# Shaping a minibinder against a MarR-type protein

The surface this binder covers combines a helix bearing hydrophobic side chains and lysines, the loop that follows it, and a second helical stretch with a glutamate just before its start. It belongs to an HTH marR-type domain-containing protein from Bacillota.

Target sequence: MDDSLHYLIMANQMLVQKALLYKLKDTGLTIGQPKILDYLSRHNGSNQKEIAKACFLEAGSLTTILNKMEEKGLIRRQILNGNRRSFHIFMTEEGKKKQQLVSEAFSEIERKAVEGISKEEMEGFLSVYQKIYANLLDEAGSSSINKKTDQ

The binder has 68 residues, arranged as an opening loop and two helices.

Starting binder sequence: QNSFYSFTRAEVEAQIRDFEENARDVLAILGKELEGAGGEEAEKILASAALVRARAEYETNFLLSLLQ

Folding the sequences together gives this model.
């Protein structure tokens, strides 16, 4: 069994995505749409820039995905602040129904994945994994310009 | 069974069509923007297009892997 960090990250992501697509196969949702609904469940009314950043999506790609979600009746756009035309994205009632299915799918996947792992072990793992995430985010975003000066 | 989760070809192809359509639309928009751009702006547009293509290739390969 390969136990390197880079292998486990890649393998776990692929396994979660496969399970998610399977559990959502009768919902009409396509790749990319579940994570947007998942984000909006906690951040309803976010603008497109915030969604793109949080979901790691290129801005144009997010726009096309949102267009299809709007055509499916899952979201609506609202212009706030007339001076700067920024769209804020809200789930519709149908979007909230689909979001519940997404939430249930993630919950089931995670419940199986952590089976036999104590709460304390899981808390410790998440603490370490968040540090890894912060290091990777730092290197990708800010450190390419400013890394040398912080010490 | 070989897998807990199985997909039909039709299910995988529907996902691929949706993703490829989104990518095609983005690339068309970027292509129009490139017509009016030069220098640094053109370089940024080309870099965005490259990312869109790379993601489309990655996602298509992942989706096709669901059929094995």
């Amino acid at each position: 069994m390969d136990d390197s960090l880079h292998y486990l990250i890649m393998a776990n992501q692929m396994l979660v995505q496969k399970a998610l697509l399977y559990k959502l196969k009768d919902t009409g949702l396509t790749i990319g749409q579940p994570k947007i609904l998942d984000y909006l469940s906690r951040h309803n009314g976010s603008n497109q820039k915030e969604i793109a950043k949080a979901c790691f999506l290129e801005a144009g790609s997010l726009t096309t995905i949102l267009n299809k979600m709007e055509e499916k009746g899952l979201i609506r756009r609202q212009i706030l602040n007339g001076n700067r035309r920024s769209f804020h994205i809200f789930m519709t009632e149908e979007g909230k129904k689909k979001q519940q299915l997404v939430s249930e799918a993630f919950s089931e996947i995670e419940r199986k994945a952590v089976e036999g792992i104590s709460k304390e072990e899981m808390e410790g793992f998440l603490s370490v994994y968040q540090k890894i995430y912060a290091n990777l985010l730092d290197e990708a975003g800010s450190s390419s310009i400013n890394k040398k000066t912080d010490q | 069974q070989n897998s807990f989760y199985s997909f039909t070809r039709a299910e995988v192809e529907a996902q691929i069509r949706d993703f490829e359509e989104n990518a095609r639309d983005v690339l068309a928009i970027l292509g129009k923007e490139l017509e009016g751009a030069g220098g640094e702006e053109a370089e940024k547009i080309l870099a965005s297009a490259a990312l869109v293509r790379a993601r489309a290739e990655y996602e298509t390969n992942f989706l096709l892997s669901l059929l094995q």

All structures and outcomes here are computed, with each verdict resting on how a predicted interface scores and none on an experiment. Each mutant is made from and compared with the template, meaning the best design so far.

## The hydrophobic patch and its surroundings

Q: What does Glu59Asp/Phe62Ser do in the binder's second helix?

A: This mutant is expected to be a far weaker binder. In the template, binder Phe62 rests against target Met14, Gln17, Leu21 and Ile31, while binder Glu59 only grazes Ile31. The mutant cannot be placed reliably on the target. Losing the ring is a plausible cause, although the two replacements are not separated.

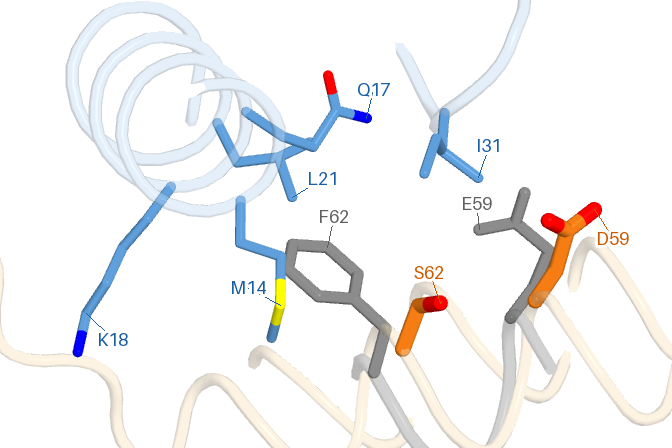
Phe62Ser and Glu59Asp are shown with target Met14, Gln17, Lys18, Leu21 and Ile31, with old side chains gray, new ones orange and target residues blue. Here and below, any dashes link polar atoms that lie close in one sampled model; the text follows the consensus of the predictions, so the two can differ.

Q: How does Glu21Arg/Glu59Met, one replacement in each helix, compare?

A: It is inferior by the score. Binder Glu21 forms a salt bridge with target Lys68, and arginine would put a positive charge beside that lysine. Repulsion is a reasonable inference, but the mutant's arrangement is uncertain, and the methionine may also contribute.

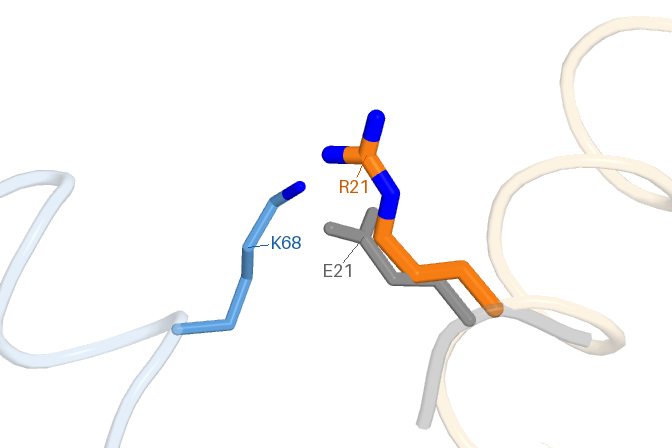
Glu21Arg is shown beside target Lys68.

Q: What happens with Phe7Trp in the opening loop?

A: A far weaker binder is expected. Binder Phe7 lies against target Lys18, Leu21 and Tyr22, whereas the tryptophan version yields no dependable complex. Both side chains are aromatic, so this site probably discriminates by size or shape.

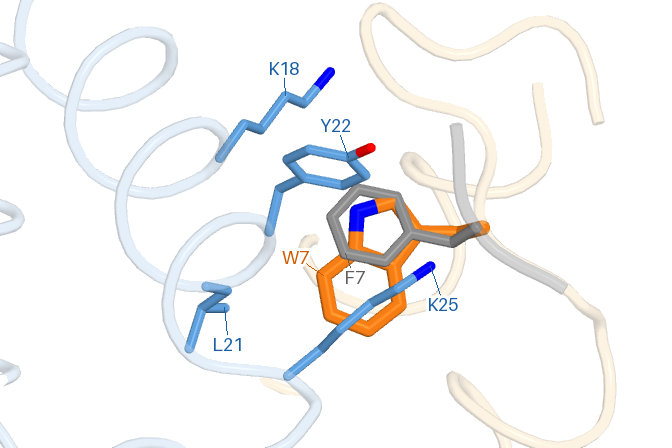
Phe7Trp is shown with target Lys18, Leu21, Tyr22 and Lys25.

Q: How does Phe62Lys fare?

A: By the score, it is far inferior. The ring that covers target Met14, Leu21 and Ile31 gives way to a flexible, charged chain, and no clear binding position emerges. These nonpolar neighbours would offer little compensation for burying a charge.

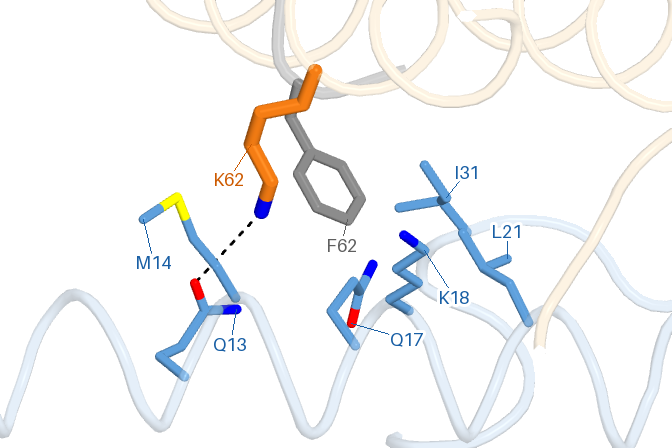
Phe62Lys is shown with target Gln13, Met14, Gln17, Lys18, Leu21 and Ile31.

Q: What is the effect of Gly31Ala/Ile45Leu?

A: The score is about the same, and the template stays. These binder positions, one in each helix, have no consistent contact with the target before or after replacement, which fits the neutral outcome.

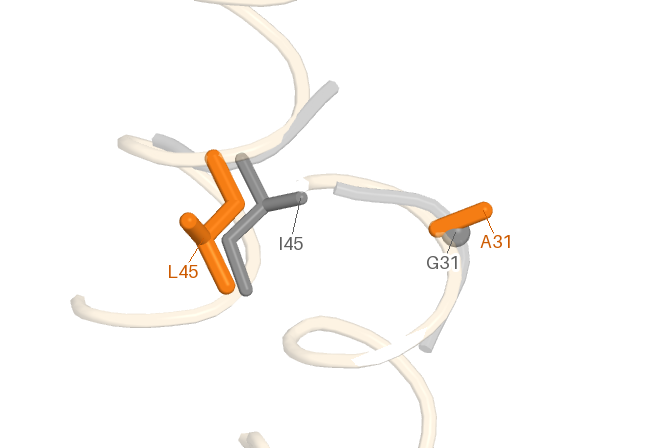
Gly31Ala and Ile45Leu are shown with no target residue close enough to draw.

Q: What follows from Val52Met/Leu63Phe in the second helix?

A: The pair is expected to give a weaker binder. Binder Val52 lightly brushes target Glu58 and Ser61, and binder Leu63 does the same to target Leu21 and Ile31. Both new side chains are larger, but without a trustworthy model of the complex, neither can be singled out.

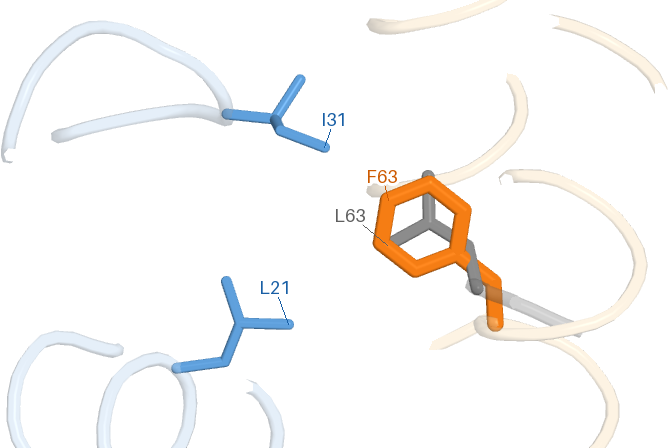
Leu63Phe is shown with target Leu21 and Ile31.

Q: Where does Phe62Ile rank?

A: It is far inferior by the score. Isoleucine keeps the position hydrophobic, yet the binder again has no settled placement. Together with the serine and lysine mutants, this suggests that the patch around target Met14 and Ile31 suits a broad, flat ring.

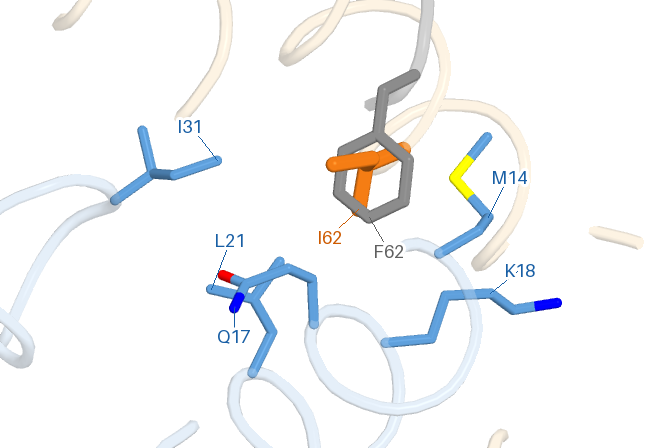
Phe62Ile is shown with target Met14, Gln17, Lys18, Leu21 and Ile31.

## From target Gly60 across to Lys18

Q: What does Val26Ala do in the first helix?

A: It is expected to make a stronger binder and becomes the template. Binder Val26 touches target Gly60, Ser61 and Thr64, while alanine touches only Gly60. Elsewhere, binder Asn22 gains a backbone hydrogen bond to target Thr64, binder Asp25 settles against that threonine, and binder Phe62 reaches target Lys18. The smaller side chain may let the helix seat more comfortably.

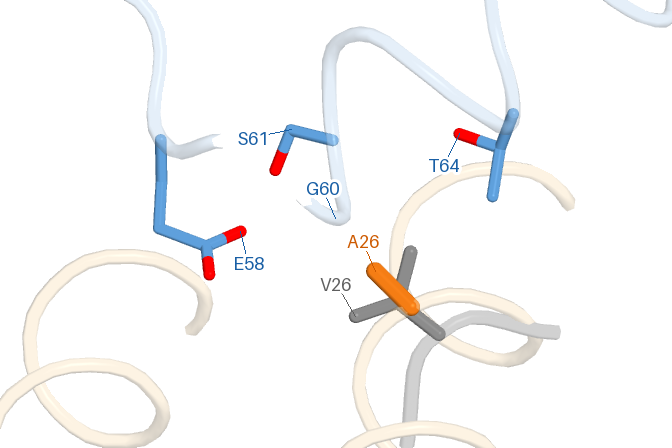
Val26Ala is shown with target Glu58, Gly60, Ser61 and Thr64.

Q: How does Ser6Glu in the opening loop compare?

A: Predicted binding is essentially unchanged, so serine stays. Binder Ser6 has a backbone hydrogen bond to target Lys25, whereas glutamate only skims target Tyr22 and Lys25. That bond appears dispensable, and the added charge forms no salt bridge.

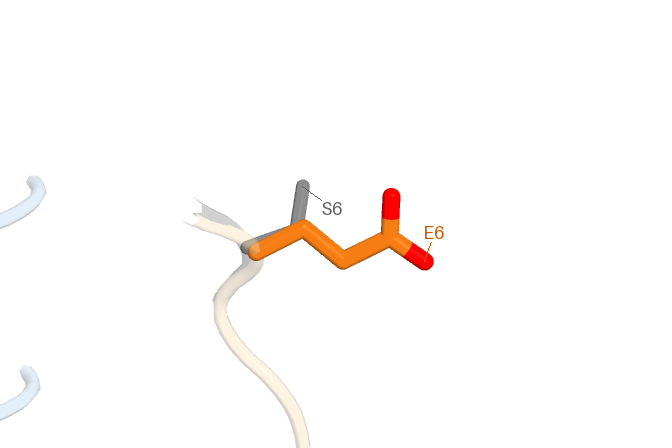
Ser6Glu is shown with no target residue near enough to draw.

Q: What happens with Leu63Tyr?

A: The mutant is expected to be a far weaker binder. Leucine has only marginal contact with target Leu21 and Ile31, but with tyrosine the complex becomes uncertain. As with the earlier phenylalanine, a bulky ring may be awkward here, though the contacts do not establish why.

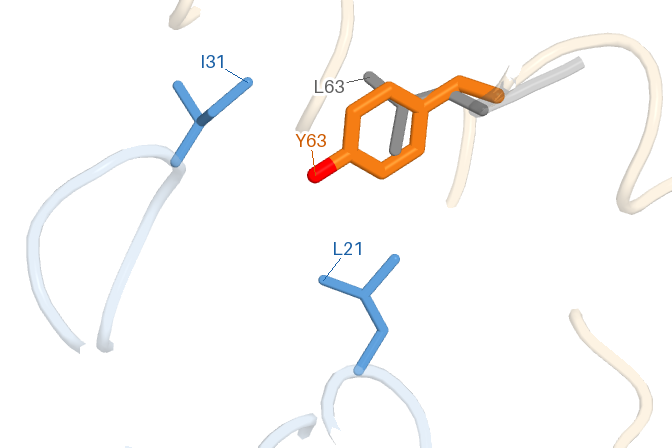
Leu63Tyr is shown with target Leu21 and Ile31.

Q: And the combination Gln15Met/Leu63Tyr?

A: This is inferior to the template by the score. Binder Tyr63 now lies against target Leu21 and Ile31, so the ring can be accommodated in this setting. However, binder Gln15 hydrogen bonds to the backbone of target Leu29 and Ile31, and methionine loses both bonds, merely grazing target Leu21.

Binder Ser6 also loses its bond to target Lys25, and binder Asp18 loses its salt bridge and backbone hydrogen bond to target Lys68. The added packing seems not to repay these polar losses.

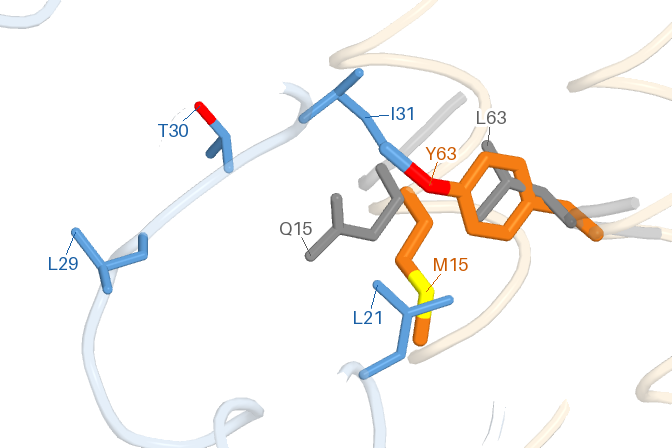
Gln15Met and Leu63Tyr are shown with target Leu21, Leu29, Thr30 and Ile31.

Q: What does Leu30Tyr do, late in the first helix?

A: It is superior by the score and joins Val26Ala in the template. Leucine scarcely reaches target Glu58, while tyrosine rests on target Gly60 and hydrogen bonds to the backbone of Ala59 and Gly60. Glycine leaves the backbone accessible, which probably suits a ring tipped with a hydroxyl. Binder Ile29 also gains contact with target Thr63, and binder Arg55 forms a salt bridge with target Glu58.

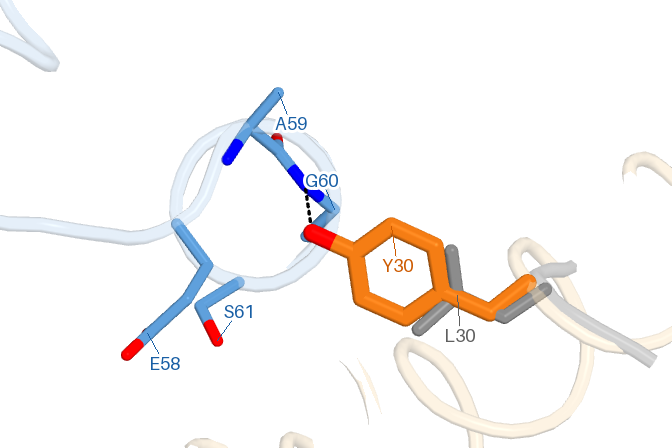
Leu30Tyr is shown with target Glu58, Ala59, Gly60 and Ser61.

Q: How does Ala26Gln/Glu59Val fare?

A: Binding is expected to be far weaker. Binder Gln26 adds packing and hydrogen bonds with target Ser61 and Thr64, binder Val59 meets target Ile31, and binder Tyr30 gains a hydrogen bond to target Glu58. In exchange, binder Asp25 and Ile29 lose their packing against target Thr64 and Thr63, and binder Asp18 loses its backbone bond to target Lys68.

A long side chain at position 26 may prop the helix away, consistent with alanine outranking valine there, but Glu59Val could share the blame. New hydrogen bonds do not guarantee a better design.

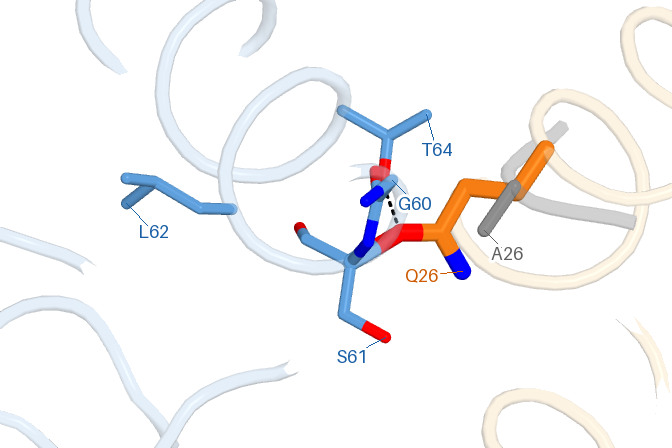
Ala26Gln is shown with target Gly60, Ser61, Leu62 and Thr64.

## The binder's ends and the target's loops

Q: What is the effect of Leu66Lys, near the binder's C terminus?

A: By the score, the mutant is far inferior. Binder Leu66 leans on target Lys18, whose long hydrocarbon stem can serve as a nonpolar surface. A second lysine would bring like charges together, which may explain why no reliable complex is predicted.

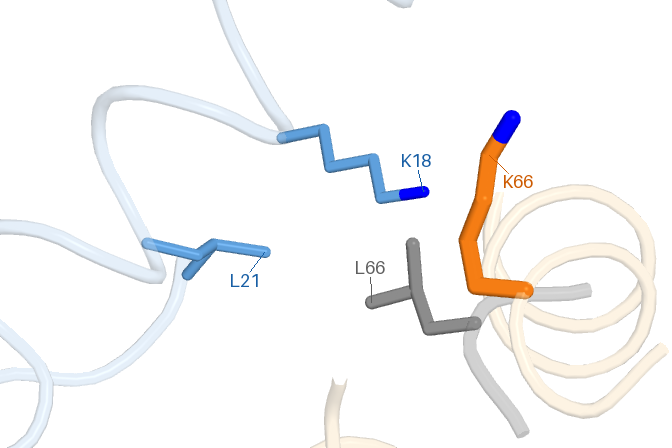
Leu66Lys is shown with target Lys18 and Leu21.

Q: What about Gln1Glu at the other end?

A: It scores about level with the template and is not kept. Neither side chain holds a steady contact with the target, so the new charge has no evident partner.

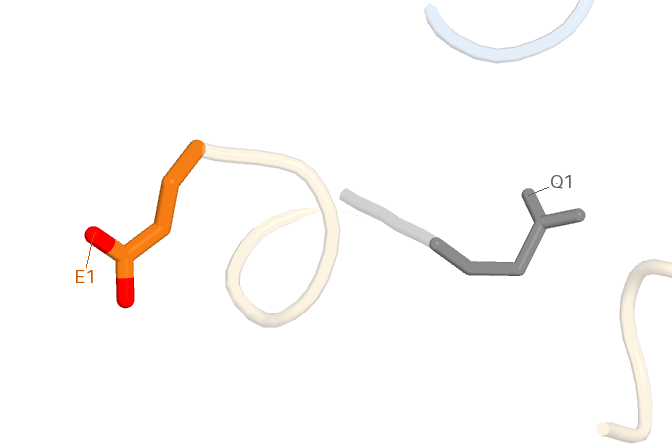
Gln1Glu is shown with the old binder laid onto the new pose and no target residue close enough to draw.

Q: What follows from Phe4Lys/Phe19Val?

A: A stronger binder is expected, and both replacements enter the template. Binder position 4, in the loop, only brushes target Tyr22 with either side chain. In the first helix, binder Phe19 presses on target Ile31, which valine hardly reaches.

Binder Glu59 now packs against that isoleucine and binder Arg55 against target Leu57. Meanwhile, binder Ala26 leaves target Gly60, and binder Asp18 loses its backbone bond to target Lys68. Less bulk may let the second helix approach, but neither replacement is tested alone.

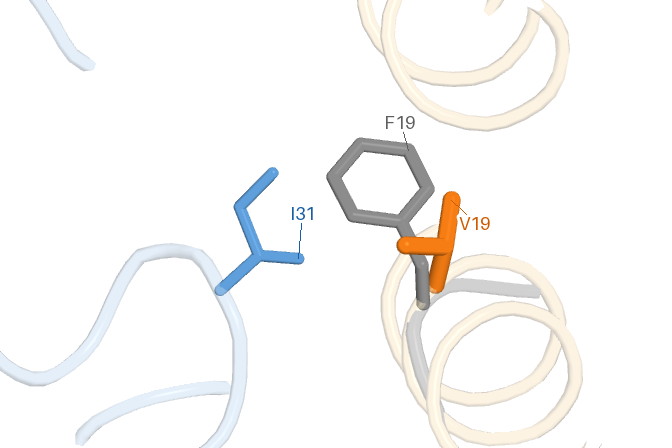
Phe19Val is shown beside target Ile31.

Q: How does Gln15Val compare?

A: It is expected to be a weaker binder. Valine keeps contact with target Leu21 but cannot reproduce glutamine's hydrogen bonds to the backbone of target Leu29 and Ile31. Binder Asp18 loses its bonds to target Thr30 and Lys68, as does binder Ser6 to target Lys25.

New contacts, including a salt bridge from binder Asp25 to target Lys68, apparently do not compensate. Like the methionine mutant, this points to a role for the glutamine amide in holding the target's loop.

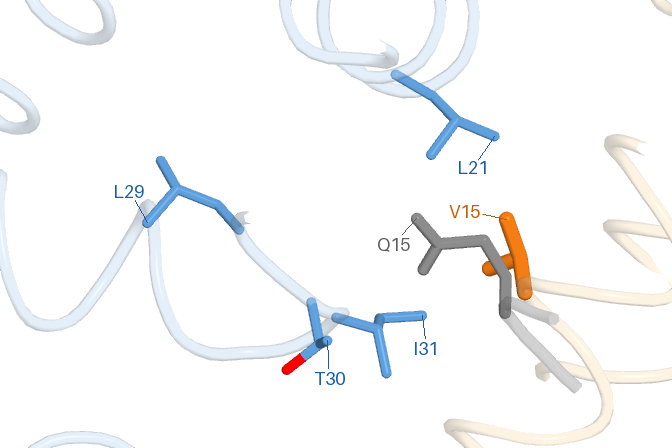
Gln15Val is shown with target Leu21, Leu29, Thr30 and Ile31.

Q: What does Leu51Phe do in the second helix?

A: Expected binding stays about the same, and leucine is retained. Either side chain lies against target Glu58, so the ring seems to add nothing useful.

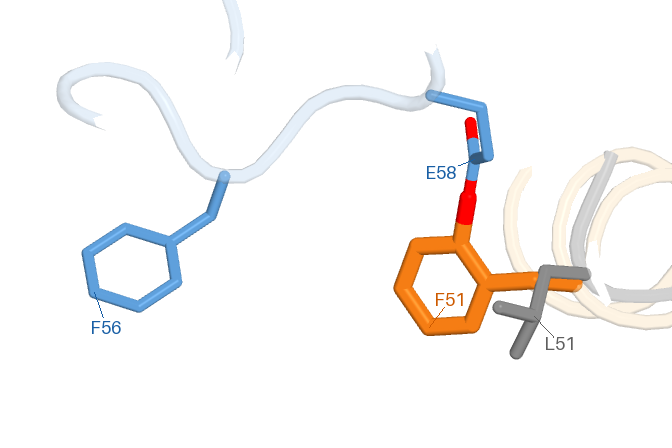
Leu51Phe is shown with target Phe56 and Glu58.

## The whole interface

The best design carries Phe4Lys/Phe19Val/Val26Ala/Leu30Tyr and is far superior to the start by the score.

Final binder sequence: QNSKYSFTRAEVEAQIRDVEENARDALAIYGKELEGAGGEEAEKILASAALVRARAEYETNFLLSLLQ

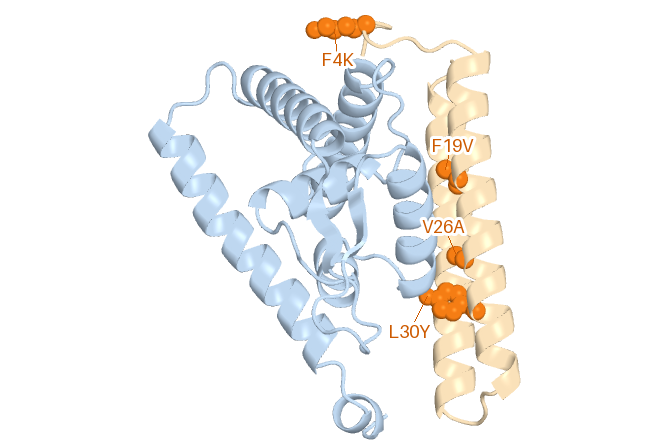
The final complex is shown with the target pale blue, the binder pale orange and the side chains that differ from the start as orange spheres.

Against the target's surface from Met14 to Ile31, the predictions favor well-fitted nonpolar side chains: phenylalanine at binder positions 7 and 62, and leucine at 63 and 66. They also favor glutamine at binder position 15, whose amide can bond to the target's loop backbone. Binder Asp18 and Glu21 supply acidic partners for target Lys68, although neither is tested in isolation.

Near target Gly60, the predictions favor a small side chain at binder position 26 and a tyrosine at 30 that reaches the backbone. Lysine at binder position 4 and valine at 19 are supported only as a pair.

The binder changes to avoid, on these predictions, are removing the ring at 62, enlarging the ring at 7, adding one at 63, placing lysine at 66, and trading the amide at 15 for a nonpolar side chain. Arginine at 21 and glutamine at 26 also look unfavorable, on the less certain evidence of paired replacements.